# Side-chain changes in a nanobody against an outer membrane protein

The target was an outer membrane protein, possibly a single domain of it, with this sequence: MSIRNVICVMVANNNFGFVEGAEYKMDLKTRCIIKGEEEWRAVVEDRGNIYIYSSDTMKTIAVFEFK

The starting binder was a nanobody (VHH) of 126 residues: QVQLQESGGGLVQAGGSLRLSCAASGNSISKYPVGWYRQAPGKERELVASISFTGSTYYADSVKGRFTISRDNAKNTVYLQMNSLKPEDTAVYYCAAEPLGRVVRGRDGGFADDYWGQGTQVTVSS

Here is the predicted structure of the unmutated complex.
């Protein structure tokens, strides 16, 4: 119910294992994207795109859209 | 390392307004998303509104158009303006600062690196 499918539409930093074109699950209650056993805090920005940012640099790692 | 304190709760009649404040100390919260959560007795804690470090906002459907989240980084404070209050808005309201990136679960099932306030009671009488 709270889980939605998202598709990775851009990878800005490929060191973290996100794959452009791949599907991921997003838990809307926690606002996290699930990658294997990992949970990643995501930010839904104004146009509805979903971003994962680096906690160290505040730069984009990957961008997702709701399917 | 970051400590959060909510204020502004209280008793208010239906249709009224309150403004909650989430004041941070110990370190800046300008880089963190901040969420307002609420928990009524016997219910799970739920996200009400959040604001990202870029200023983008999210609102739960139950509060859209009535509540407004904002942040003032110079005061290290996040606000929740609550208008047109209803009895079903009665809850303890918490703010949380939510570090970006990969998160891990703590012993309580919540995210270990999140910072939480102690909560402020909002009671809306009919």
């Amino acid at each position: 119910m709270s889980i939605r499918n998202v598709i990775c539409v851009m990878v800005a930093n490929n060191n973290f294992g996100f794959v452009e074109g791949a599907e991921y699950k997003m838990d809307l209650k926690t606002r996290c994207i699930i990658k294997g056993e990992e949970e990643w805090r995501a930010v839904v920005e104004d146009r509805g795109n979903i971003y994962i940012y680096s906690s160290d640099t505040m730069k984009t790692i990957a961008v997702f859209e709701f399917k | 390392q970051v400590q959060l304190q909510e204020s502004g709760g209280g008793l208010v009649q239906a249709g009224g307004s309150l403004r909650l404040s989430c004041a941070a100390s110990g370190n800046s919260i300008s880089k963190y998303p901040v969420g307002w959560y609420r928990q009524a007795p016997g219910k799970e804690r739920e996200l009400v509104a959040s604001i990202s470090f870029t200023g983008s906002t999210y609102y739960a459907d139950s509060v859209k158009g009535r509540f407004t989240i904002s942040r003032d980084n110079a005061k290290n404070t996040v606000y929740l303006q609550m208008n047109s209050l209803k009895p079903e808005d009665t809850a303890v309201y918490y703010c949380a600062a939510e570090p970006l990136g990969r998160v891990v679960r703590g012993r309580d099932g919540g995210f270990a690196d999140d910072y939480w306030g102690q909560g402020t009671q909002v009671t809306v009488s009919s």

Residues are numbered sequentially along each chain, not by an antibody scheme. All structures and outcomes here were model predictions, and none was tested experimentally.

The site lay mostly on target strands and mixed acidic residues (Glu38, Glu39, Glu45), basic ones (Lys29, Arg31, Arg41) and a hydrophobic patch (Val43, Tyr53, Met58). In the starting design, the binder's CDR3 paired its backbone with target Glu39 and Arg41 and formed salt bridges around them, while CDR2 reached target Arg31, Glu45 and the patch. Each variant was made from the best design so far, the incumbent, and compared with it.

## Arg102Phe + Phe111Asn

With Arg102Phe + Phe111Asn in place in CDR3, predicted binding fell sharply. Binder Arg102 had lain against target Glu38 and Trp40, forming a salt bridge with the glutamate, while binder Phe111 had covered target Thr30, Cys32 and Glu39. The variant could not be placed reliably on the target. Losing a charge pair or losing nonpolar surface could each have hurt, but their shares could not be separated. The starting design remained the incumbent.

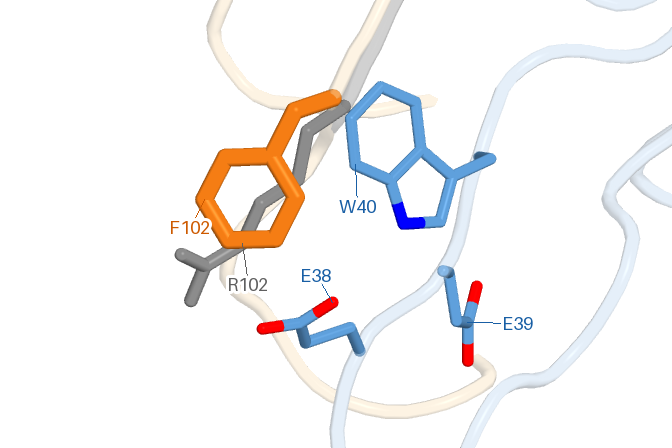
Arg102Phe is shown with the old side chain in gray, the new one in orange, and target Glu38, Glu39 and Trp40 in blue. Each close-up shows one of several predicted models, with close polar atoms joined by dashes; the discussion ignores those that don't recur across predictions.

## Glu98Thr

Given Glu98Thr, the binder was expected to bind far worse. In CDR3, Glu98 had formed a salt bridge with target Arg31 and rested against target Arg41. No dependable pose emerged for the variant, but a short, neutral threonine was probably a poor partner for two arginines. The change was dropped.

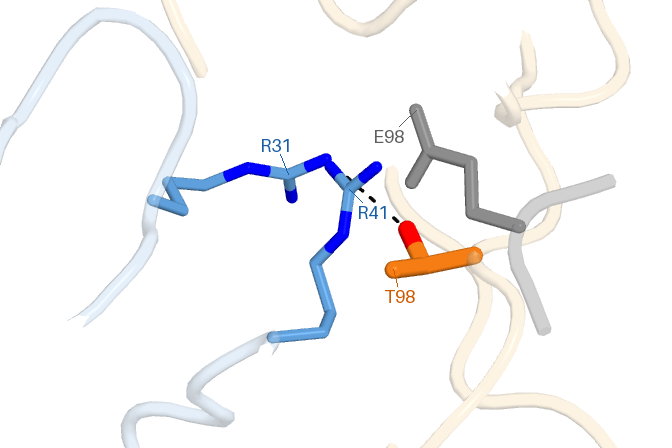
Glu98Thr is shown beside target Arg31 and Arg41.

## Arg102Tyr

Arg102Tyr left the binder's modelled hold much looser than the incumbent's. The tyrosine in CDR3 still lay against target Glu38 and Trp40, but the salt bridge to Glu38 was gone. Since the packing survived, the positive charge appeared to be what mattered, and arginine stayed.

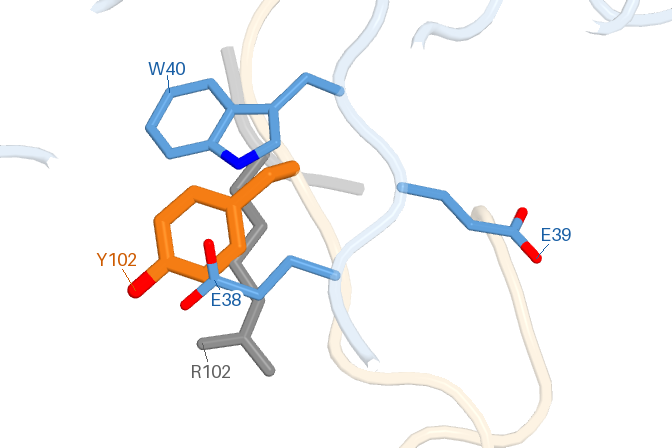
Arg102Tyr is shown with target Glu38, Glu39 and Trp40.

## Lys31Val + Asp114Gln

For Lys31Val + Asp114Gln, the model expected binding to fall steeply. Binder Lys31 in CDR1 had touched target Met58, and binder Asp114 in CDR3 had formed a salt bridge with target Arg41. The new complex was too uncertain to read. Shortening the first side chain or neutralizing the second might have been responsible, and neither change was kept.

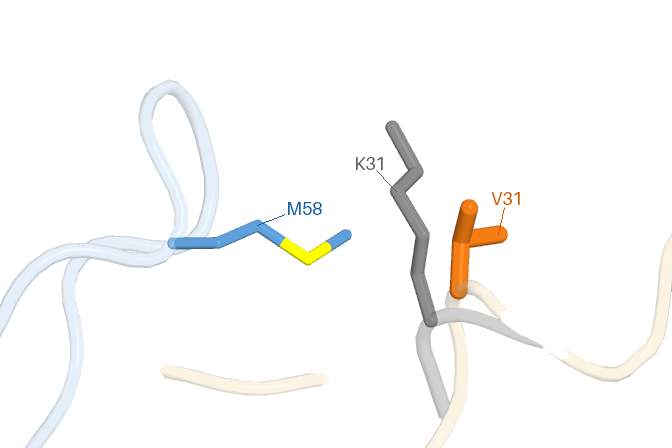
Lys31Val is shown next to target Met58.

## Leu100Glu

Leu100Glu was flagged for a large drop in predicted affinity. This CDR3 leucine had rested on target Met58, and the model found no convincing placement with glutamate there. A carboxylate is costly to strip of water, which plausibly made it a bad match for the hydrophobic patch. Leucine was retained.

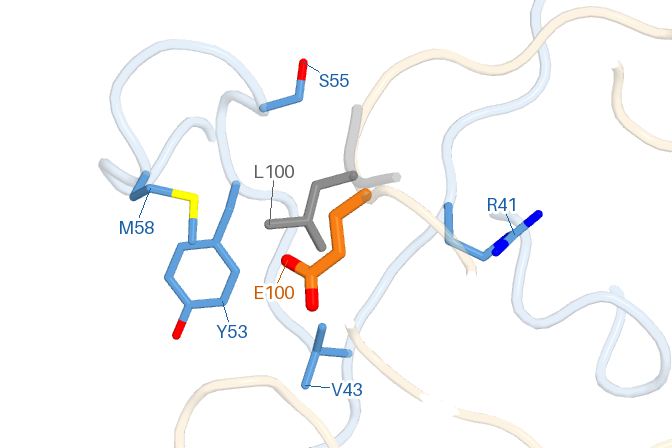
Leu100Glu is shown among target Arg41, Val43, Tyr53, Ser55 and Met58.

## Arg105Lys

In a word, the prediction for Arg105Lys was worse. Arg105 in CDR3 had formed a salt bridge with target Glu39, which the lysine only grazed. Binder Phe111 gained contact with target Arg41, but binder Glu44 lost its salt bridge to target Lys29, and binder Pro99 its backbone hydrogen bond to Arg41. Charge alone seemed insufficient, perhaps because lysine lacks arginine's reach and broad hydrogen-bonding head. The incumbent stood.

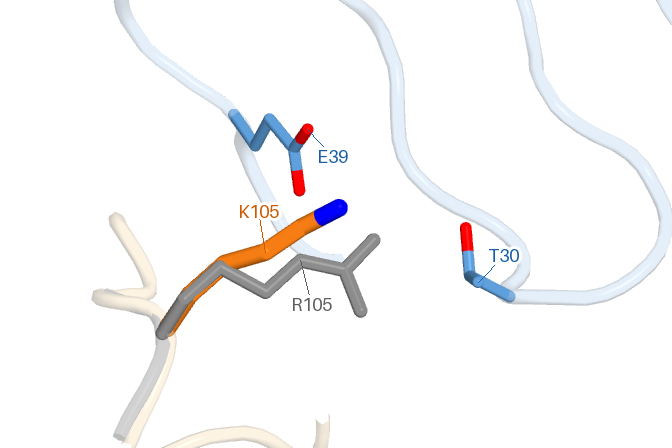
Arg105Lys is shown near target Thr30 and Glu39.

## Arg105Val

With Arg105Val in place, computed binding dropped a long way. Valine offered neither the charge nor the length for a salt bridge to target Glu39, and the variant had no trustworthy pose. The loss exceeded that with lysine, consistent with both properties counting at this position. Arginine again stayed.

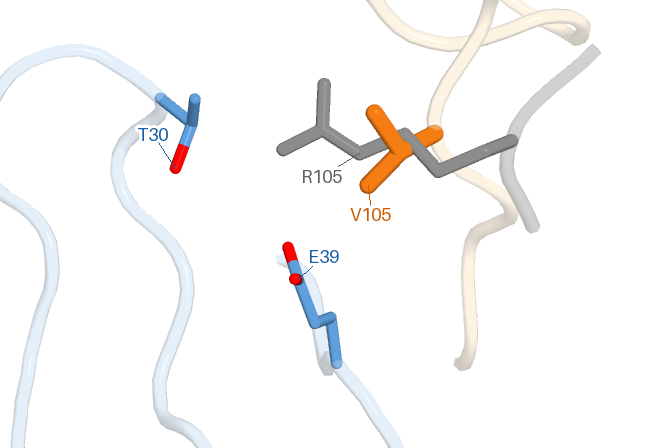
Arg105Val is shown with target Thr30 and Glu39.

## Ser56Ile + Leu100Phe

A binder given Ser56Ile + Leu100Phe was predicted to bind much more weakly. In CDR2, isoleucine still touched target Glu45 but could not make serine's hydrogen bond. In CDR3, phenylalanine extended the leucine's contact with target Met58 to Val43, Tyr53 and Ser55. Binder Phe53 and Phe111 also gained packing, on target Val43 and Arg41 respectively.

However, binder Leu47 and Ser50 lost their contacts with target Arg31, and binder Glu44 its bridge to target Lys29. The bulkier ring may have shifted the binder, or the missing serine bond may have been decisive. The added packing did not compensate, and the pair was discarded.

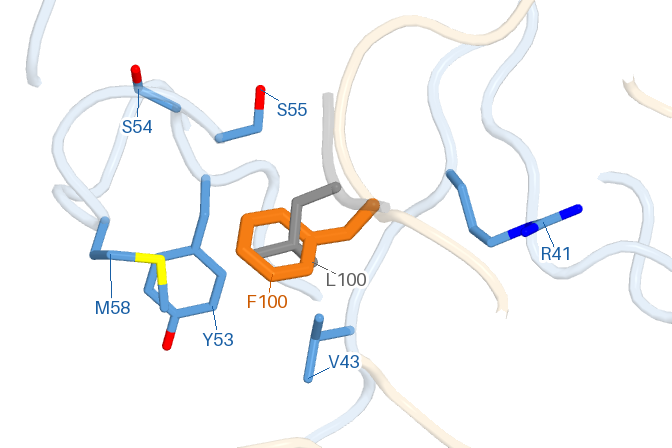
Leu100Phe is shown among target Arg41, Val43, Tyr53, Ser54, Ser55 and Met58.

## Asp114Glu

Asp114Glu left the predicted grip looser than the incumbent's. The salt bridge to target Arg41 survived, and binder Phe111 gained packing on that arginine while binder Val103 lost it. Binder Ser50 also lost its hydrogen bond to target Arg31. Accommodating the extra methylene probably disturbed the surrounding contacts, so even a change that preserved charge had a cost. Aspartate was retained.

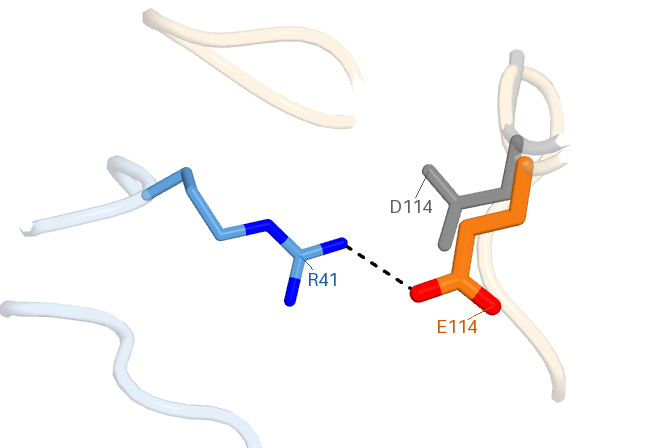
Asp114Glu is shown beside target Arg41.

## Phe53Val

For Phe53Val, the model expected a large fall in binding. The CDR2 ring had spanned target Tyr53 and Met58, whereas valine reached only the methionine. Binder Lys31 lost touch with Met58, although binder Leu100 picked up target Val43. Valine was apparently too small to cover the patch, and the change was rejected.

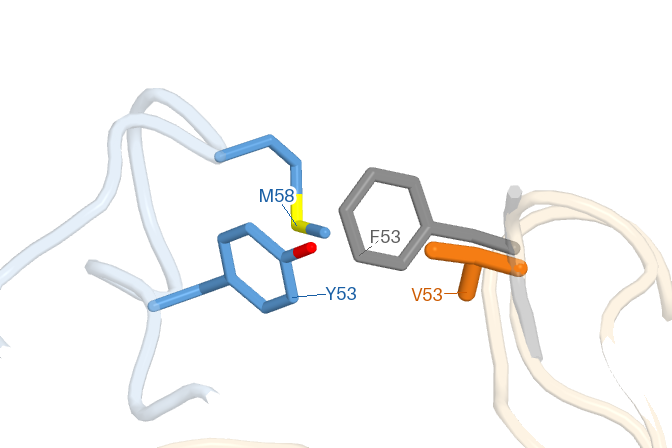
The binder's Phe53Val is shown against target Tyr53 and Met58.

## Asp114Gln

Asp114Gln on its own registered as a steep decline in predicted affinity. Where aspartate had formed a salt bridge, the neutral amide scarcely met target Arg41. Binder Glu98 gained a bridge to that arginine, but the hydrogen bonds from binder Pro99 to Arg41 and from binder Ser50 to target Arg31 disappeared.

Glutamine fared worse than the similarly sized glutamate, suggesting that charge mattered as well as length. This change could also have accounted for the earlier result with Lys31Val, whose own effect remained unknown. The incumbent was unchanged.

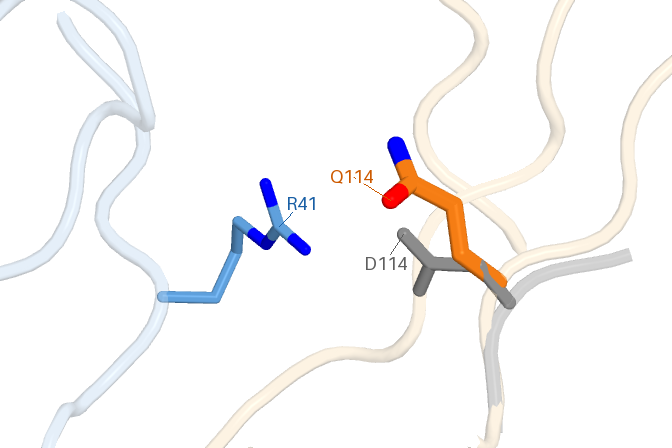
Asp114Gln is shown next to target Arg41.

## Pro33Gln + Ser50Thr

Summed up in a word, predicted binding with Pro33Gln + Ser50Thr was better. Pro33 in CDR1 had made no consistent contact, whereas glutamine hydrogen-bonded to target Arg31. In CDR2, threonine kept serine's hydrogen bond to the same arginine and added packing against it, presumably through its extra methyl group. Binder Leu100 lost contact with target Met58.

Surrounding Arg31 more fully was a plausible reason for the gain, though neither change was tested alone. Both were carried forward in the new incumbent.

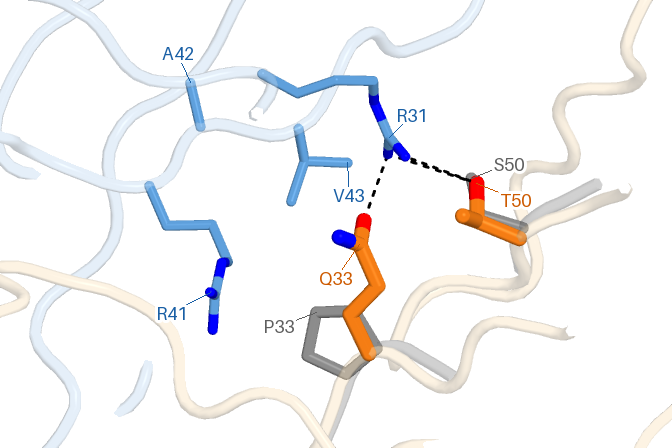
Pro33Gln + Ser50Thr is shown with target Arg31, Arg41, Ala42 and Val43.

## Phe111Ile

With Phe111Ile in place, modelled binding rose. Isoleucine kept this CDR3 position against target Thr30 and Cys32 but no longer touched Glu39. Elsewhere, binder Gln33 gained a hydrogen bond to the backbone of target Ala42 and packing on Val43, and binder Thr57 paired its backbone with that of target Asp46. Binder Pro99 and Val103 lost contacts with target Arg41, as did binder Leu100 with target Tyr53.

The smaller hydrophobic side chain may have let CDR1 and CDR2 settle more favorably, since the local contacts alone did not explain the gain. This variant became the incumbent.

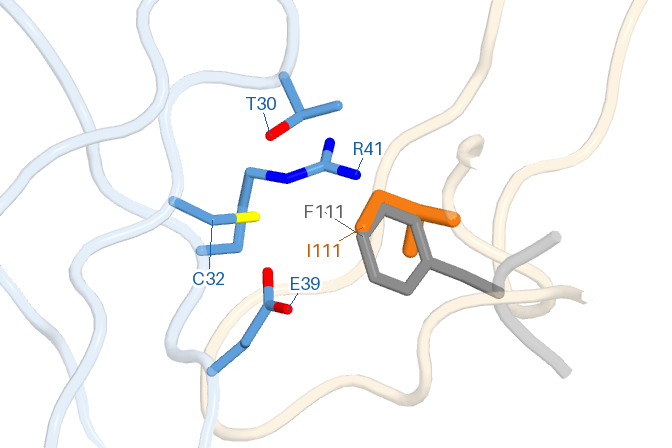
Phe111Ile is shown among target Thr30, Cys32, Glu39 and Arg41.

## Glu98Gln

Given Glu98Gln, the binder was expected to bind about as well as before. In the incumbent, Glu98 bridged to both target Arg31 and Arg41, and glutamine kept only the packing on Arg41. Binder Ser52 and Thr54 gained hydrogen bonds to target Glu45, while framework Tyr37 moved its bond from target Arg31 to the backbone of Lys29. Binder Ser52 and Thr57 lost their contacts with target Val43 and Asp46 respectively.

The new bonds may have offset the lost salt bridges. The contrast with threonine suggested that length mattered more than charge here, although threonine had been tried in a different background. The incumbent kept Glu98.

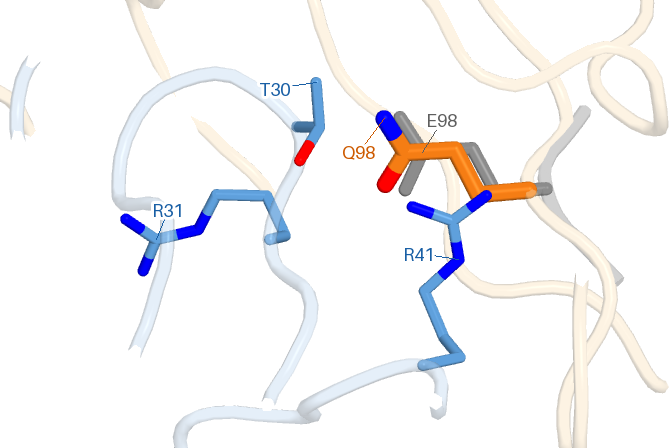
Glu98Gln is shown near target Thr30, Arg31 and Arg41.

## Arg105Ile + Ile111Phe

Arg105Ile + Ile111Phe left the computed hold far looser. In the incumbent, Arg105 formed salt bridges with target Asp27 and Glu39 and a hydrogen bond to Thr30, whereas isoleucine merely lay against Glu39. The restored binder Phe111 touched target Arg41 as well as Thr30 and Cys32.

Binder Thr54 gained a bond to target Glu45, but the Gln33 and Thr57 contacts that had arrived with Ile111 vanished. Earlier single changes suggested that both positions contributed to the loss, and the pair was dropped.

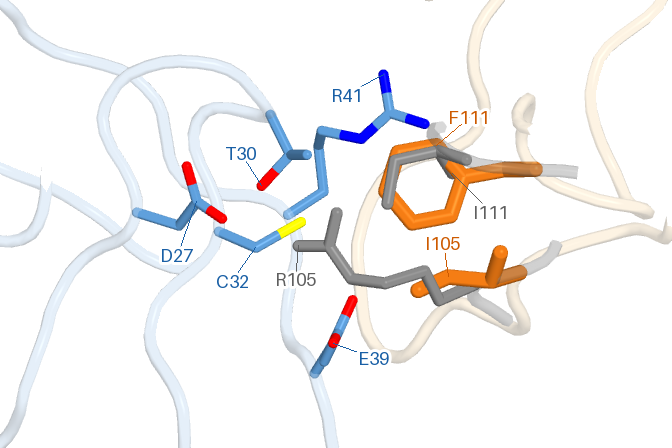
Arg105Ile + Ile111Phe is shown with target Asp27, Thr30, Cys32, Glu39 and Arg41.

## Tyr58Lys + Val103Leu

For Tyr58Lys + Val103Leu, the model expected binding to fall heavily. Tyr58 in CDR2 had lain across target Val44 and Glu45; lysine kept the first contact and hydrogen-bonded to the backbone of Glu45. In CDR3, leucine preserved valine's backbone pairing with target Glu39, but its packing moved from Glu39 to Arg41.

Binder Ser56 gained a bond to target Asp46, while binder Gln33 lost target Ala42 and Val43, and binder Leu47 lost target Arg31. Either change might have unsettled the fit, and neither was kept.

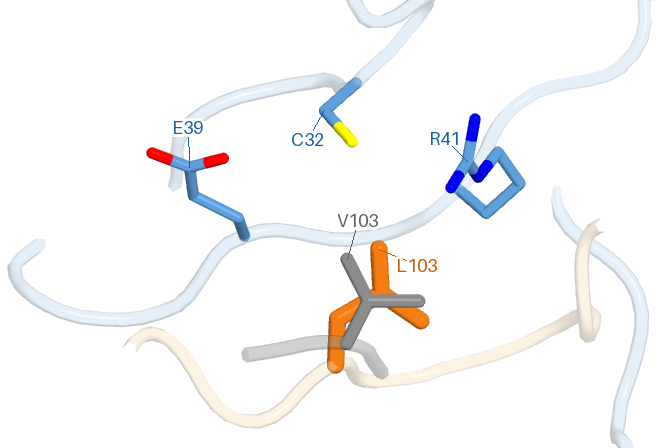
Val103Leu is shown beside target Cys32, Glu39 and Arg41.

## The final design and the target's preferences

The best design carried Pro33Gln + Ser50Thr + Phe111Ile. Its interface was modelled with confidence, and it was predicted to bind far better than the start.

Its sequence was: QVQLQESGGGLVQAGGSLRLSCAASGNSISKYQVGWYRQAPGKERELVATISFTGSTYYADSVKGRFTISRDNAKNTVYLQMNSLKPEDTAVYYCAAEPLGRVVRGRDGGIADDYWGQGTQVTVSS

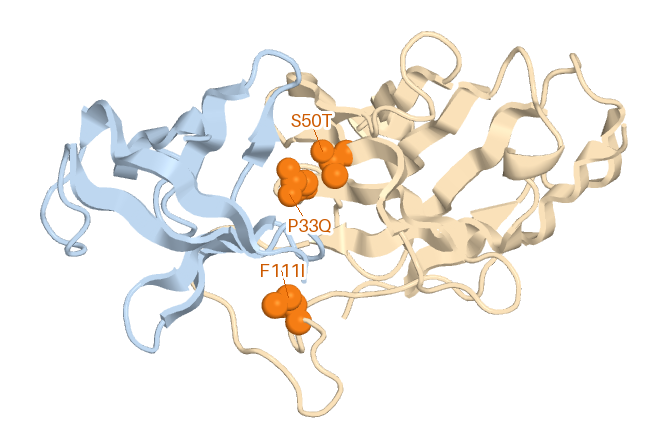
The whole final complex is shown with the target in pale blue, the binder in pale orange, and the side chains that differ from the start as orange spheres.

The predictions favored a CDR3 that paired its backbone with the target strand through Gly101 and Val103, supported by closely matched charges: binder Arg102 for target Glu38, binder Arg105 for target Asp27 and Glu39, and binder Asp114 for target Arg41. Binder position 98 accepted glutamate or glutamine in the improved design.

They also favored hydrophobic side chains of suitable size, with binder Phe53 and Leu100 on the patch around target Met58, and isoleucine over phenylalanine at 111 against target Thr30 and Cys32. Binder Gln33 and Thr50 were favored as a pair, the first finally meeting target Ala42 and Val43 and the second resting on target Arg31.

The predictions argued against removing the charge at binder positions 102, 105 or 114, and even against like-charged replacements at the last two. They likewise disfavored threonine at 98, a small side chain such as valine at 53, and an acid at 100, facing the target's hydrophobic patch.